What Makes a Nanobody Suit a CENP-V/GFA Domain? Questions and Answers

The target is a CENP-V/GFA domain-containing protein from Eukaryota, and the binder is a nanobody; residues in both are numbered sequentially along the chains shown.

Target sequence: MTTSIPDTPTFIPPNNSLTHDGWSNEDEATATCFCGKVQIVFPLKSPGLANTFLCNCTDCRKVTASMFATNFTTRDSHTRFSRGEDHLTLFVQDQTTTTGKNMINGFCKTCGTLMYRKSEGFEGMKFLRVGTVDDFKLHDTVLKPQHEQFVGCRVGWWSGVDDAKKYEKMME

Starting nanobody sequence: EVQLVESGGGLVQAGGSLRLSCVASGIDIEDSVIAWYRQPPGNERDWVATINVDGTSYADSVKGRFTVSRDNAKNTLYLQMNSLEPEDTATYYCWDFWNFIWGQGTLVTVSS

In silico complex, binder last:
Amino acid sequence: MTTSIPDTPTFIPPNNSLTHDGWSNEDEATATCFCGKVQIVFPLKSPGLANTFLCNCTDCRKVTASMFATNFTTRDSHTRFSRGEDHLTLFVQDQTTTTGKNMINGFCKTCGTLMYRKSEGFEGMKFLRVGTVDDFKLHDTVLKPQHEQFVGCRVGWWSGVDDAKKYEKMME
Amino acid sequence: EVQLVESGGGLVQAGGSLRLSCVASGIDIEDSVIAWYRQPPGNERDWVATINVDGTSYADSVKGRFTVSRDNAKNTLYLQMNSLEPEDTATYYCWDFWNFIWGQGTLVTVSS
Repeated sequence: MTTSIPDTPTFIPPNNSLTHDGWSNEDEATATCFCGKVQIVFPLKSPGLANTFLCNCTDCRKVTASMFATNFTTRDSHTRFSRGEDHLTLFVQDQTTTTGKNMINGFCKTCGTLMYRKSEGFEGMKFLRVGTVDDFKLHDTVLKPQHEQFVGCRVGWWSGVDDAKKYEKMME
Repeated sequence: EVQLVESGGGLVQAGGSLRLSCVASGIDIEDSVIAWYRQPPGNERDWVATINVDGTSYADSVKGRFTVSRDNAKNTLYLQMNSLEPEDTATYYCWDFWNFIWGQGTLVTVSS
């Protein structure tokens, strides 16, 4: 039942978004694309929420059009689309991945918001984007990056994430 | 404290078989995503296989020869390696994707 809205106040980011129906509670929260057509409900607790990480690699820079990507991993069995799964356009990349398997990027086909990445080498999970999460308090708390990847690729004008574990590559 | 301990490595002749174990503590292996990686001498770590509750995936170089399985009661992941080739010589590691934790590795040497 994907339309349940909790008793707690809903936080809607201050922008020109087309919808204001994002929500969070102690167990779950929403991530919504800019235009509102795609919304994902994801877990805030283990085992559904696994990790939070920032990636400096050049693939992430290109696919996000930003100097780094901020991500969190969720288990597919605890993650659902409340709407708009059929409104995604998929971009598949296979040339730059560390597993040699496809990386699938799901964008809202209307507004271009990148909603998730998925690795065919690591089935059963999605890498969601912290910036799509509607409750902005979660950006600073539960979803703060605990791992920072590809630190050698970091742009020279910033020093990275305080207190995050640092990696020269994805996991080392 | 999360720990992964690999064992079962050794010397084996080409064409032979070996089963590696990865014993986990501090996590419930059923609730995590664990991958096997290998590091050939003088090279970087290569992905071998991934297992979670939703399925398994394998690198093309090992597909059909290697099988990952788990025993939840023993909190242990297994890598069954058949039809071994000298190119399979490496230190084999298990890695917990949830916590970004590596095991210490177990050495497999395949002689021709």

Every structure and outcome below is a computed model's opinion of the interface, not a laboratory measurement.

Consider S57T/W98N, made in the starting design. Ser57, in the second binding loop (CDR2), sits against the target's Gly121. Trp98, in the third (CDR3), lies against the target's Ala50, Arg75 and Met125. What happens when the first gains a methyl group and the second trades a large aromatic ring for a small polar side chain?

The variant ranks better, and both replacements are carried forward. Thr57's side chain now hydrogen-bonds to the backbone of Gly121 and also meets Glu123. Asn98 keeps only Ala50, while its neighbor Phe97 gains contact with Asn51 and Phe122. Perhaps a bulky ring at 98 was more than this spot needed, but the two changes came together and cannot be credited separately.

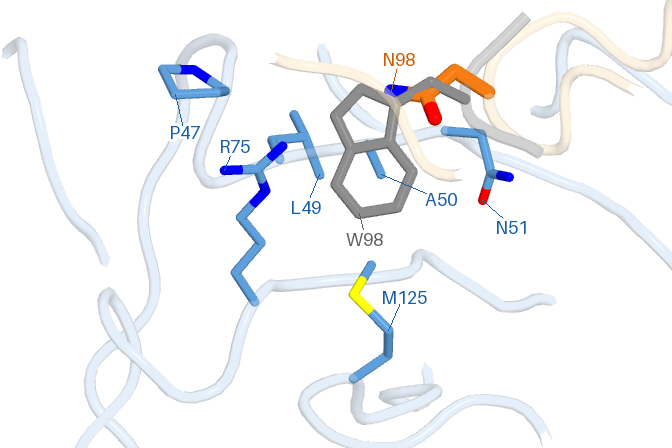
Close-up of W98N, with the old side chain in gray, the new one in orange and target residues Pro47, Leu49, Ala50, Asn51, Arg75 and Met125 in blue. Throughout, dashed lines are the polar contacts of just the one model drawn; the description keeps to bonds found in a majority of the models.

Now take V33I/G55I. Val33, in CDR1, rests against the target's Phe122 and Met125. Gly55, in CDR2, has no side chain beyond a hydrogen and no steady contact with the target. Does more aliphatic bulk at both positions help or hurt?

This variant is expected to be a stronger binder than the best design so far, and it takes that place. Ile33 stays against Met125, and Ile55 now reaches Glu123. Around them, the binder's Ala35 and Trp47 gain contact with Phe122, and Asn52 gains a hydrogen bond to the backbone of Gly124; Val53 and Asp54 each lose a contact. A likely reason is that added nonpolar surface suits this partly greasy patch, though the pair does not show which replacement matters more.

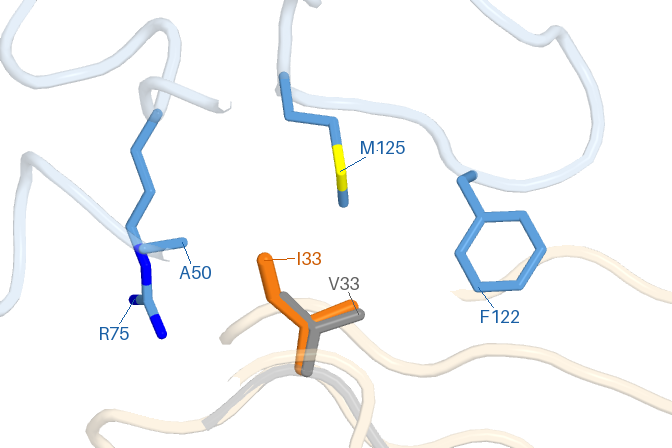
Close-up of V33I, with target residues Ala50, Arg75, Phe122 and Met125.

Next comes D31M/F100I. Asp31, in CDR1, touches the target's Pro47, and its backbone hydrogen-bonds to Arg75. Phe100, in CDR3, lies among the target's His147, Gln149 and Tyr167. Can a nonpolar methionine and a branched aliphatic isoleucine do these jobs?

The variant ranks far worse, so neither replacement is kept. The model no longer places the nanobody reliably, which leaves no new contacts to interpret. Losing an acidic side chain near Arg75 and losing an aromatic ring among polar and aromatic neighbors are both plausible causes, and this trial cannot separate them.

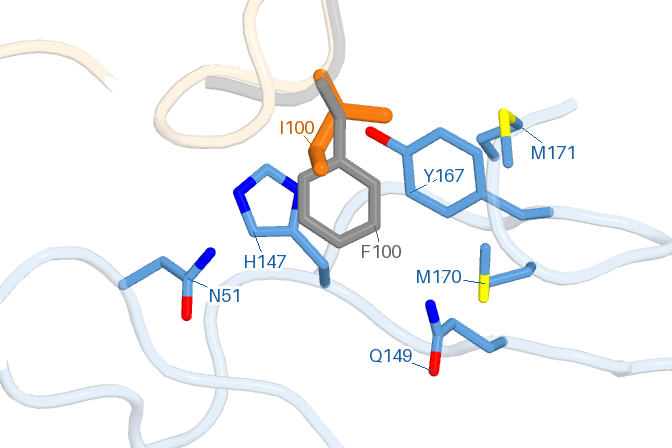
Close-up of F100I, with the variant laid onto the earlier design's pose and target residues Asn51, His147, Gln149, Tyr167, Met170 and Met171 drawn.

What about S32N/I34L, two changes within CDR1? Ser32 only grazes the target's Arg75, and Ile34 makes no steady contact with the target at all. The first replacement lengthens a polar side chain; the second exchanges one aliphatic side chain for another of the same size.

Here the prediction is again a better rank, and both replacements join the best design so far. At position 32 the backbone now hydrogen-bonds to Arg75, while Leu34 still has no steady contact. Asn98 gains contact with Ala50, and Asn52 loses Met125. Since the new hydrogen bond comes from the backbone rather than the asparagine side chain, the contacts do not fully explain the gain.

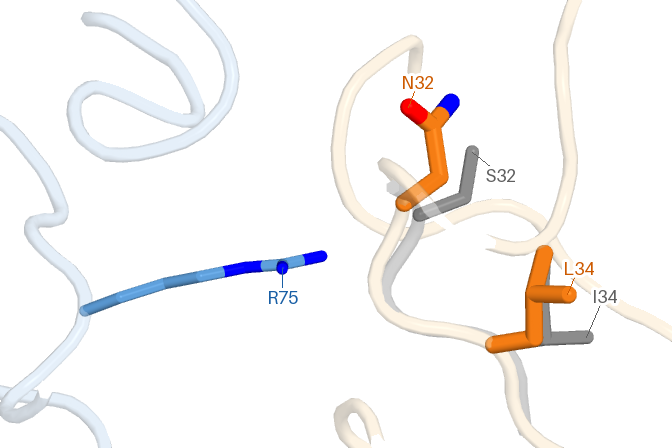
Close-up of S32N and I34L, with target residue Arg75.

Suppose the new Asn32 is cut back in N32A/T57S. Asn32 offers its backbone hydrogen bond to Arg75; Thr57 uses its side chain to hydrogen-bond to the backbone of Gly121 and also touches Glu123. Both replacements are smaller. How much is lost?

Almost nothing: the variant ranks about the same, and the best design so far stands. Ala32 has only a slight contact with Arg75, and Ser57 rests against Gly121 without the listed hydrogen bond. Asn52 regains Met125, while Asn98 loses Ala50. The hydrogen bonds at 32 and 57 therefore look less decisive than a contact list might suggest, unless two opposite effects cancel.

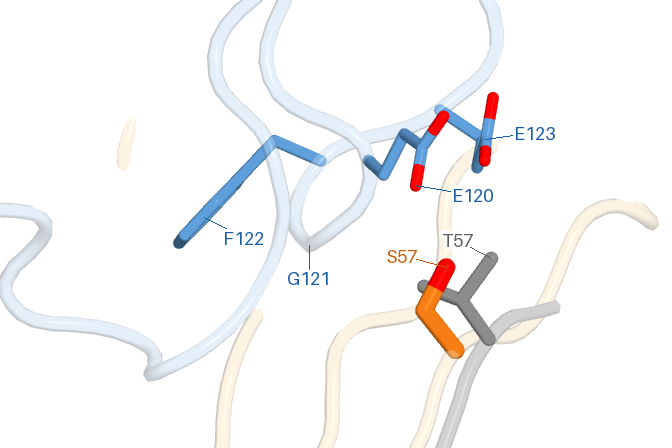
Close-up of T57S, with target residues Glu120, Gly121, Phe122 and Glu123.

T50F/F97Q changes two central positions. Thr50, in CDR2, hydrogen-bonds through its side chain to the backbone of Gly121 and sits against Phe122. Phe97, in CDR3, touches Asn51, Thr73, Phe122, Met125 and Phe127 on the target, and its backbone hydrogen-bonds to Asn51. Can an aromatic ring at 50 make up for a polar side chain at 97?

It is expected to be a far weaker binder, and both replacements are dropped. No trustworthy placement remains from which to read new contacts. A plausible reason is that glutamine is too polar for a site lined by Phe122, Met125 and Phe127, but the larger ring at 50 may be equally to blame.

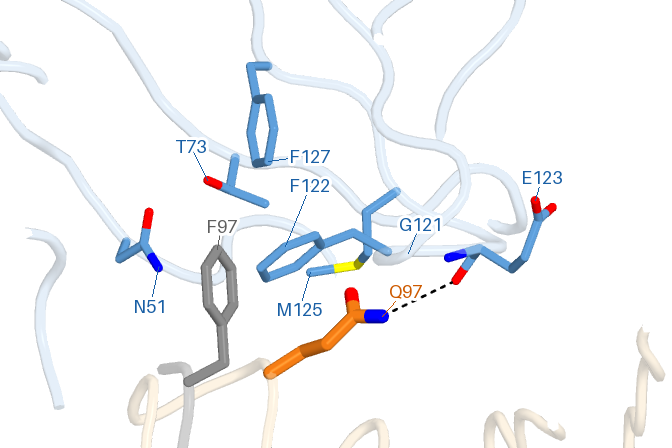
Close-up of F97Q, with target residues Asn51, Thr73, Gly121, Phe122, Glu123, Met125 and Phe127.

How does T57S fare when it is the only replacement? Thr57 still has its side-chain hydrogen bond to the backbone of Gly121 and its contact with Glu123, and serine is shorter by one methyl group.

No real change is predicted, and threonine stays. Ser57 touches Gly121 but loses the other listed interactions. Serine is still small and polar, which may be all this position requires. Because T57S is neutral alone, the earlier pairing with N32A also suggests that position 32 tolerates alanine.

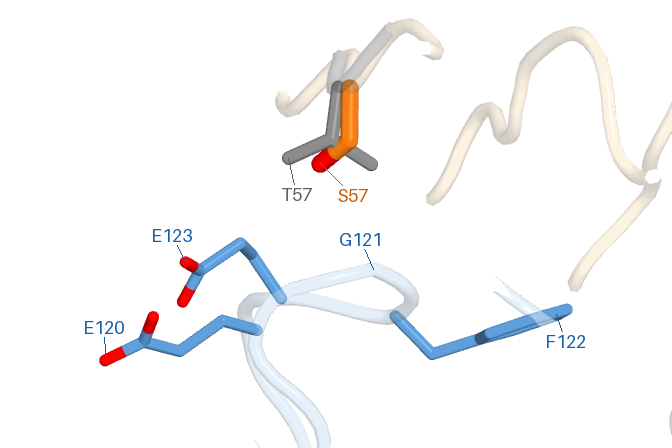
Close-up of T57S as a single replacement, with target residues Glu120, Gly121, Phe122 and Glu123.

In I33P/N99S, Ile33 of CDR1 lies against Phe122 and Met125, while Asn99 of CDR3 makes only a faint contact with His147. Proline is nonpolar, like isoleucine, but its ring restricts the backbone. Is being nonpolar enough?

Far worse is the predicted rank, and the best design so far is unchanged. The nanobody's placement is no longer dependable, so no new contacts can be read. Proline's rigidity in a binding loop is the likelier culprit, given how little Asn99 touched, but the pair leaves that unproven.

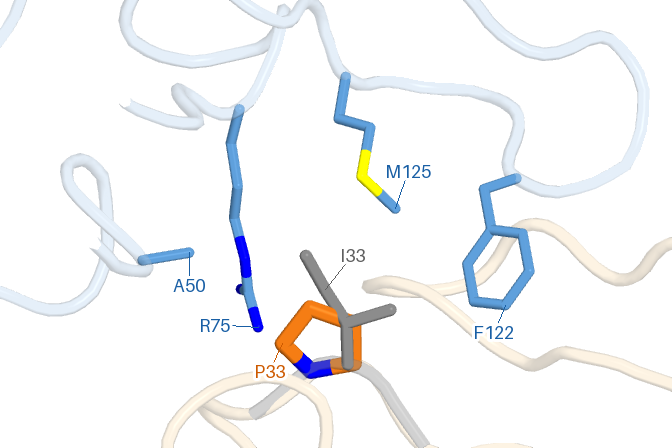
Close-up of I33P, with the variant laid onto the earlier design's pose and target residues Ala50, Arg75, Phe122 and Met125 drawn.

V53E/F100N brings a charge to CDR2 and a polar group to CDR3. Val53 makes only a slight contact with Arg75. Phe100 sits against His147, Gln149 and Tyr167. Where does the balance fall?

The two designs rank about level, so neither replacement is carried forward. Glu53 forms a salt bridge with Arg75 and a hydrogen bond to Ser77. Asn100 hydrogen-bonds to Tyr167 and touches Met171, but gives up His147 and Gln149. One replacement may be offsetting the other; the pair alone cannot say.

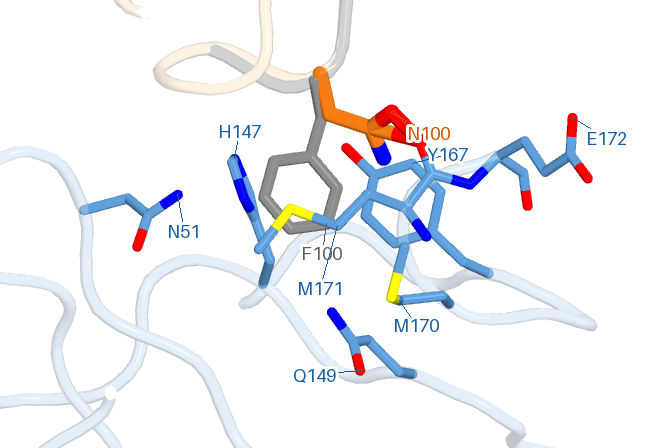
Close-up of F100N, with target residues Asn51, His147, Gln149, Tyr167, Met170, Met171 and Glu172.

Y58F/N98A removes polar groups from two positions. Tyr58, in CDR2, hydrogen-bonds to Lys101 through its backbone, and Asn98, in CDR3, rests against Ala50. Phenylalanine lacks tyrosine's hydroxyl, and alanine lacks asparagine's amide. Are those groups needed?

The variant ranks worse, though not drastically, and both original residues stay. Phe58 keeps the backbone hydrogen bond, while Ala98 has only faint contacts with Ala50, Asn51 and His147. Phe100 gains Met171, and Asp31 loses Pro47. Less contact at 98 is one possible reason, but the lost hydroxyl at 58 cannot be ruled out.

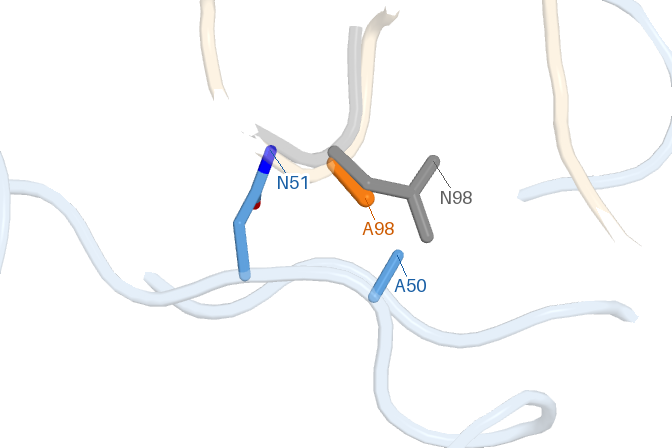
Close-up of N98A, with target residues Ala50 and Asn51.

With N32K/F100L, a positive charge arrives at position 32, where the backbone of Asn32 hydrogen-bonds to Arg75. Phe100, which touches His147, Gln149 and Tyr167, becomes a nonpolar but non-aromatic leucine. What should follow?

A far weaker binder is expected, and the best design so far holds. Lys32 makes only slight contact with Arg75, and Leu100 still reaches the same three target residues as before. Phe97 loses Asn51. Lysine beside arginine puts like charges close together, and leucine lacks an aromatic ring; either could contribute.

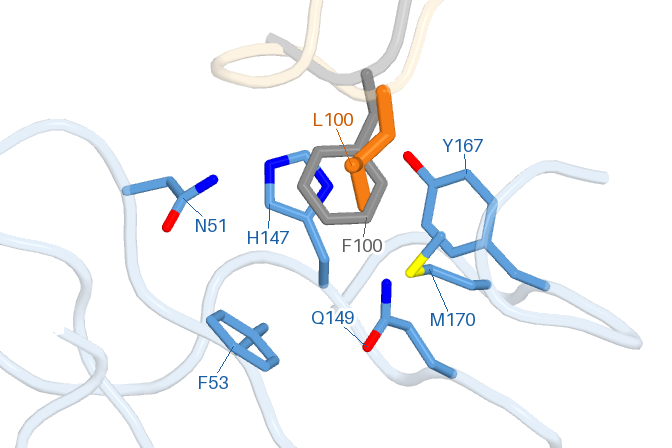
Close-up of F100L, with target residues Asn51, Phe53, His147, Gln149, Tyr167 and Met170.

T50R is a single replacement in CDR2. Thr50 is small, hydrogen-bonds through its side chain to the backbone of Gly121 and sits against Phe122. Can a long, charged arginine take over?

The variant ranks far worse, and threonine remains. Arg50 is still modelled with both of those interactions, but the surroundings suffer: Ala35 loses Phe122, Trp47 loses Gly121, and the salt bridge between the binder's Glu44 and the target's Lys169 disappears. Arginine's size and charge probably disturb a spot that suits a small side chain.

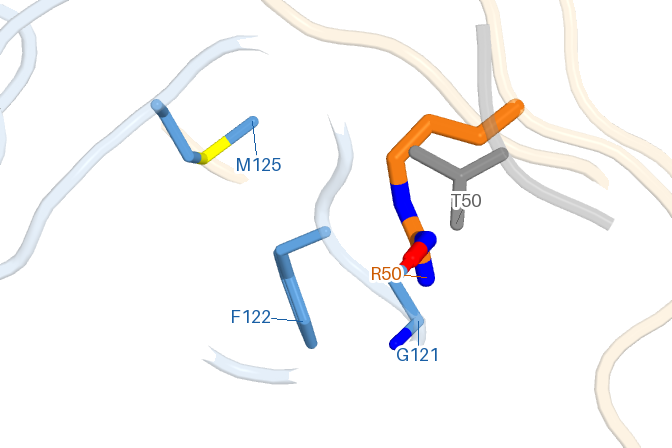
Close-up of T50R, with target residues Gly121, Phe122 and Met125.

F97I, also alone, tests whether Phe97 can be a smaller nonpolar residue. The phenylalanine touches Asn51, Thr73, Phe122, Met125 and Phe127, with a backbone hydrogen bond to Asn51. Does isoleucine suffice?

The predicted drop is large, and phenylalanine stays. Ile97 keeps the backbone hydrogen bond and its contacts with Phe122 and Met125, but loses those with Thr73 and Phe127 and its side-chain contact with Asn51. Phe100 gains Asn51, evidently without making up the difference. The likely lesson is that this site calls for the breadth of an aromatic ring as well as nonpolar character.

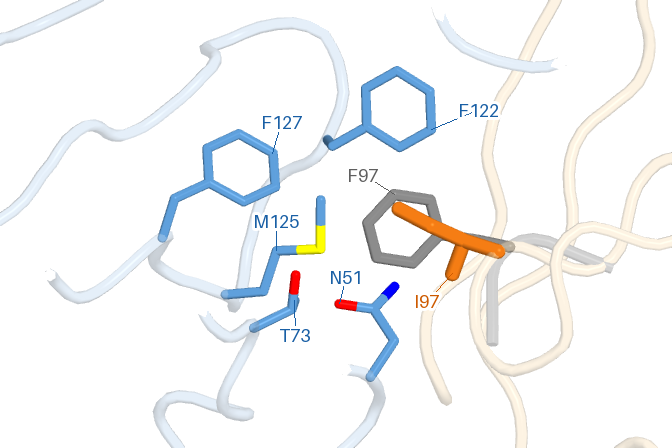
Close-up of F97I, with target residues Asn51, Thr73, Phe122, Met125 and Phe127.

In L34I/T57N, Leu34 has no steady contact with the target, while Thr57 hydrogen-bonds to the backbone of Gly121 and touches Glu123. The first replacement is another aliphatic swap; the second puts a larger polar side chain at 57. Does either matter?

Together they leave the rank about the same, and neither is carried forward. Ile34 remains without steady contact. Asn57 hydrogen-bonds to the backbones of Glu120 and Glu123 and touches Gly121 and Glu123. A different set of polar contacts seems to serve about as well.

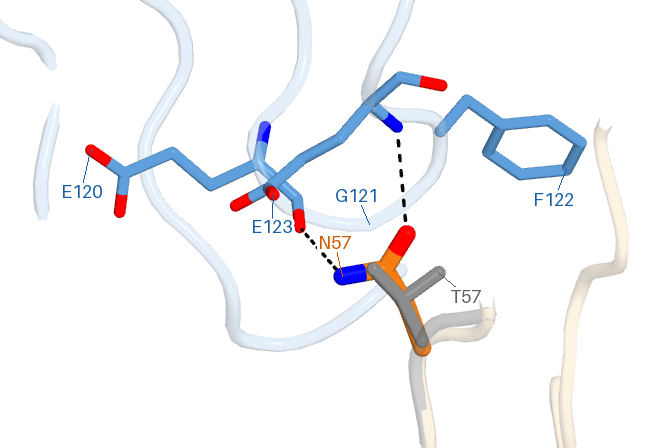
Close-up of T57N, with target residues Glu120, Gly121, Phe122 and Glu123.

Finally, V53E is made with Phe100 left in place. Val53 has only its slight contact with Arg75. What does glutamate do there by itself?

It ranks better and becomes the best design so far. Glu53 forms a salt bridge with Arg75 and a hydrogen bond to Ser77, and opposite charges give a simple likely reason. Set beside the earlier pairing, this suggests that F100N carried a cost that cancelled the benefit of V53E.

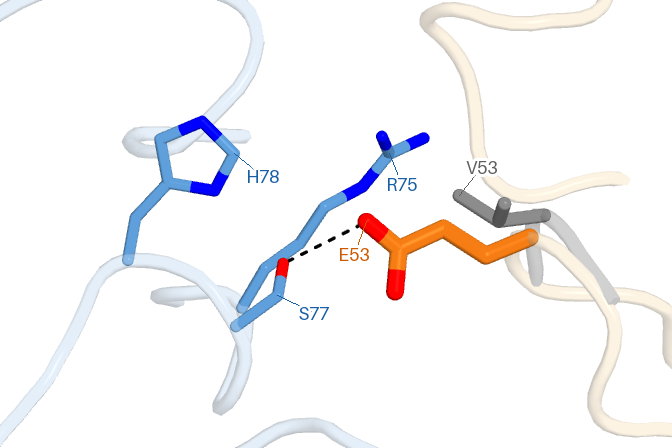
Close-up of V53E, with target residues Arg75, Ser77 and His78.

That variant is the overall best. It carries S32N, V33I, I34L, V53E, G55I, S57T and W98N, and it ranks far better than the starting design, with a confidently predicted interface.

Final nanobody sequence: EVQLVESGGGLVQAGGSLRLSCVASGIDIEDNILAWYRQPPGNERDWVATINEDITTYADSVKGRFTVSRDNAKNTLYLQMNSLEPEDTATYYCWDFNNFIWGQGTLVTVSS

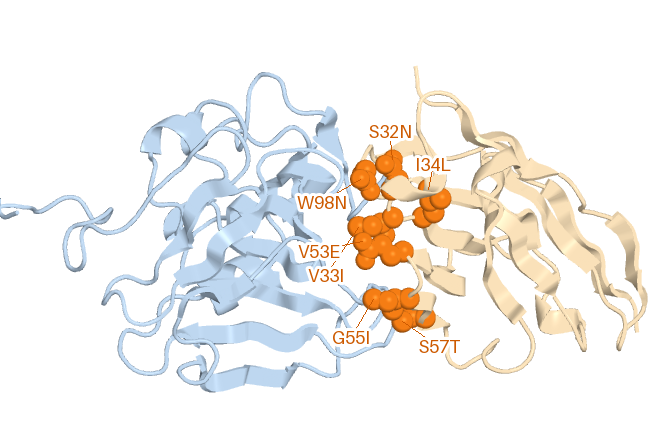
The whole final complex, with the target in pale blue, the binder in pale orange and the side chains that differ from the start as orange spheres.

What, then, do the predictions favor in a binder for this target? Above all, they favor an aromatic phenylalanine at 97, set among Asn51, Thr73, Phe122, Met125 and Phe127; isoleucine alone is costly there. Position 50 wants a small side chain such as threonine beside Gly121 and Phe122, and arginine should be avoided. Position 53 favors a negative charge facing Arg75.

Other lessons are less certain because edits came together. Phenylalanine looks best at 100, near His147, Gln149 and Tyr167. At 33, isoleucine fits a winning pair, and proline is best avoided. Isoleucine at 55 and asparagine at 98 also appear in winning pairs, without separate proof. Position 32 seems to accept asparagine or alanine, but lysine near Arg75 is a risk. Position 57 is forgiving, with threonine, serine and asparagine ranking about alike.

Some contacts in the final model were never tested by replacement: Glu44 with Lys169, Asp60 with Lys101, and Tyr37, Trp95 and Trp102 against Met171. Keeping them is the cautious choice. The overall pattern is aromatic and nonpolar side chains for the Phe122 and Met125 region, acidic ones opposite the target's lysines and Arg75, and no unneeded bulk or positive charge where the fit is close.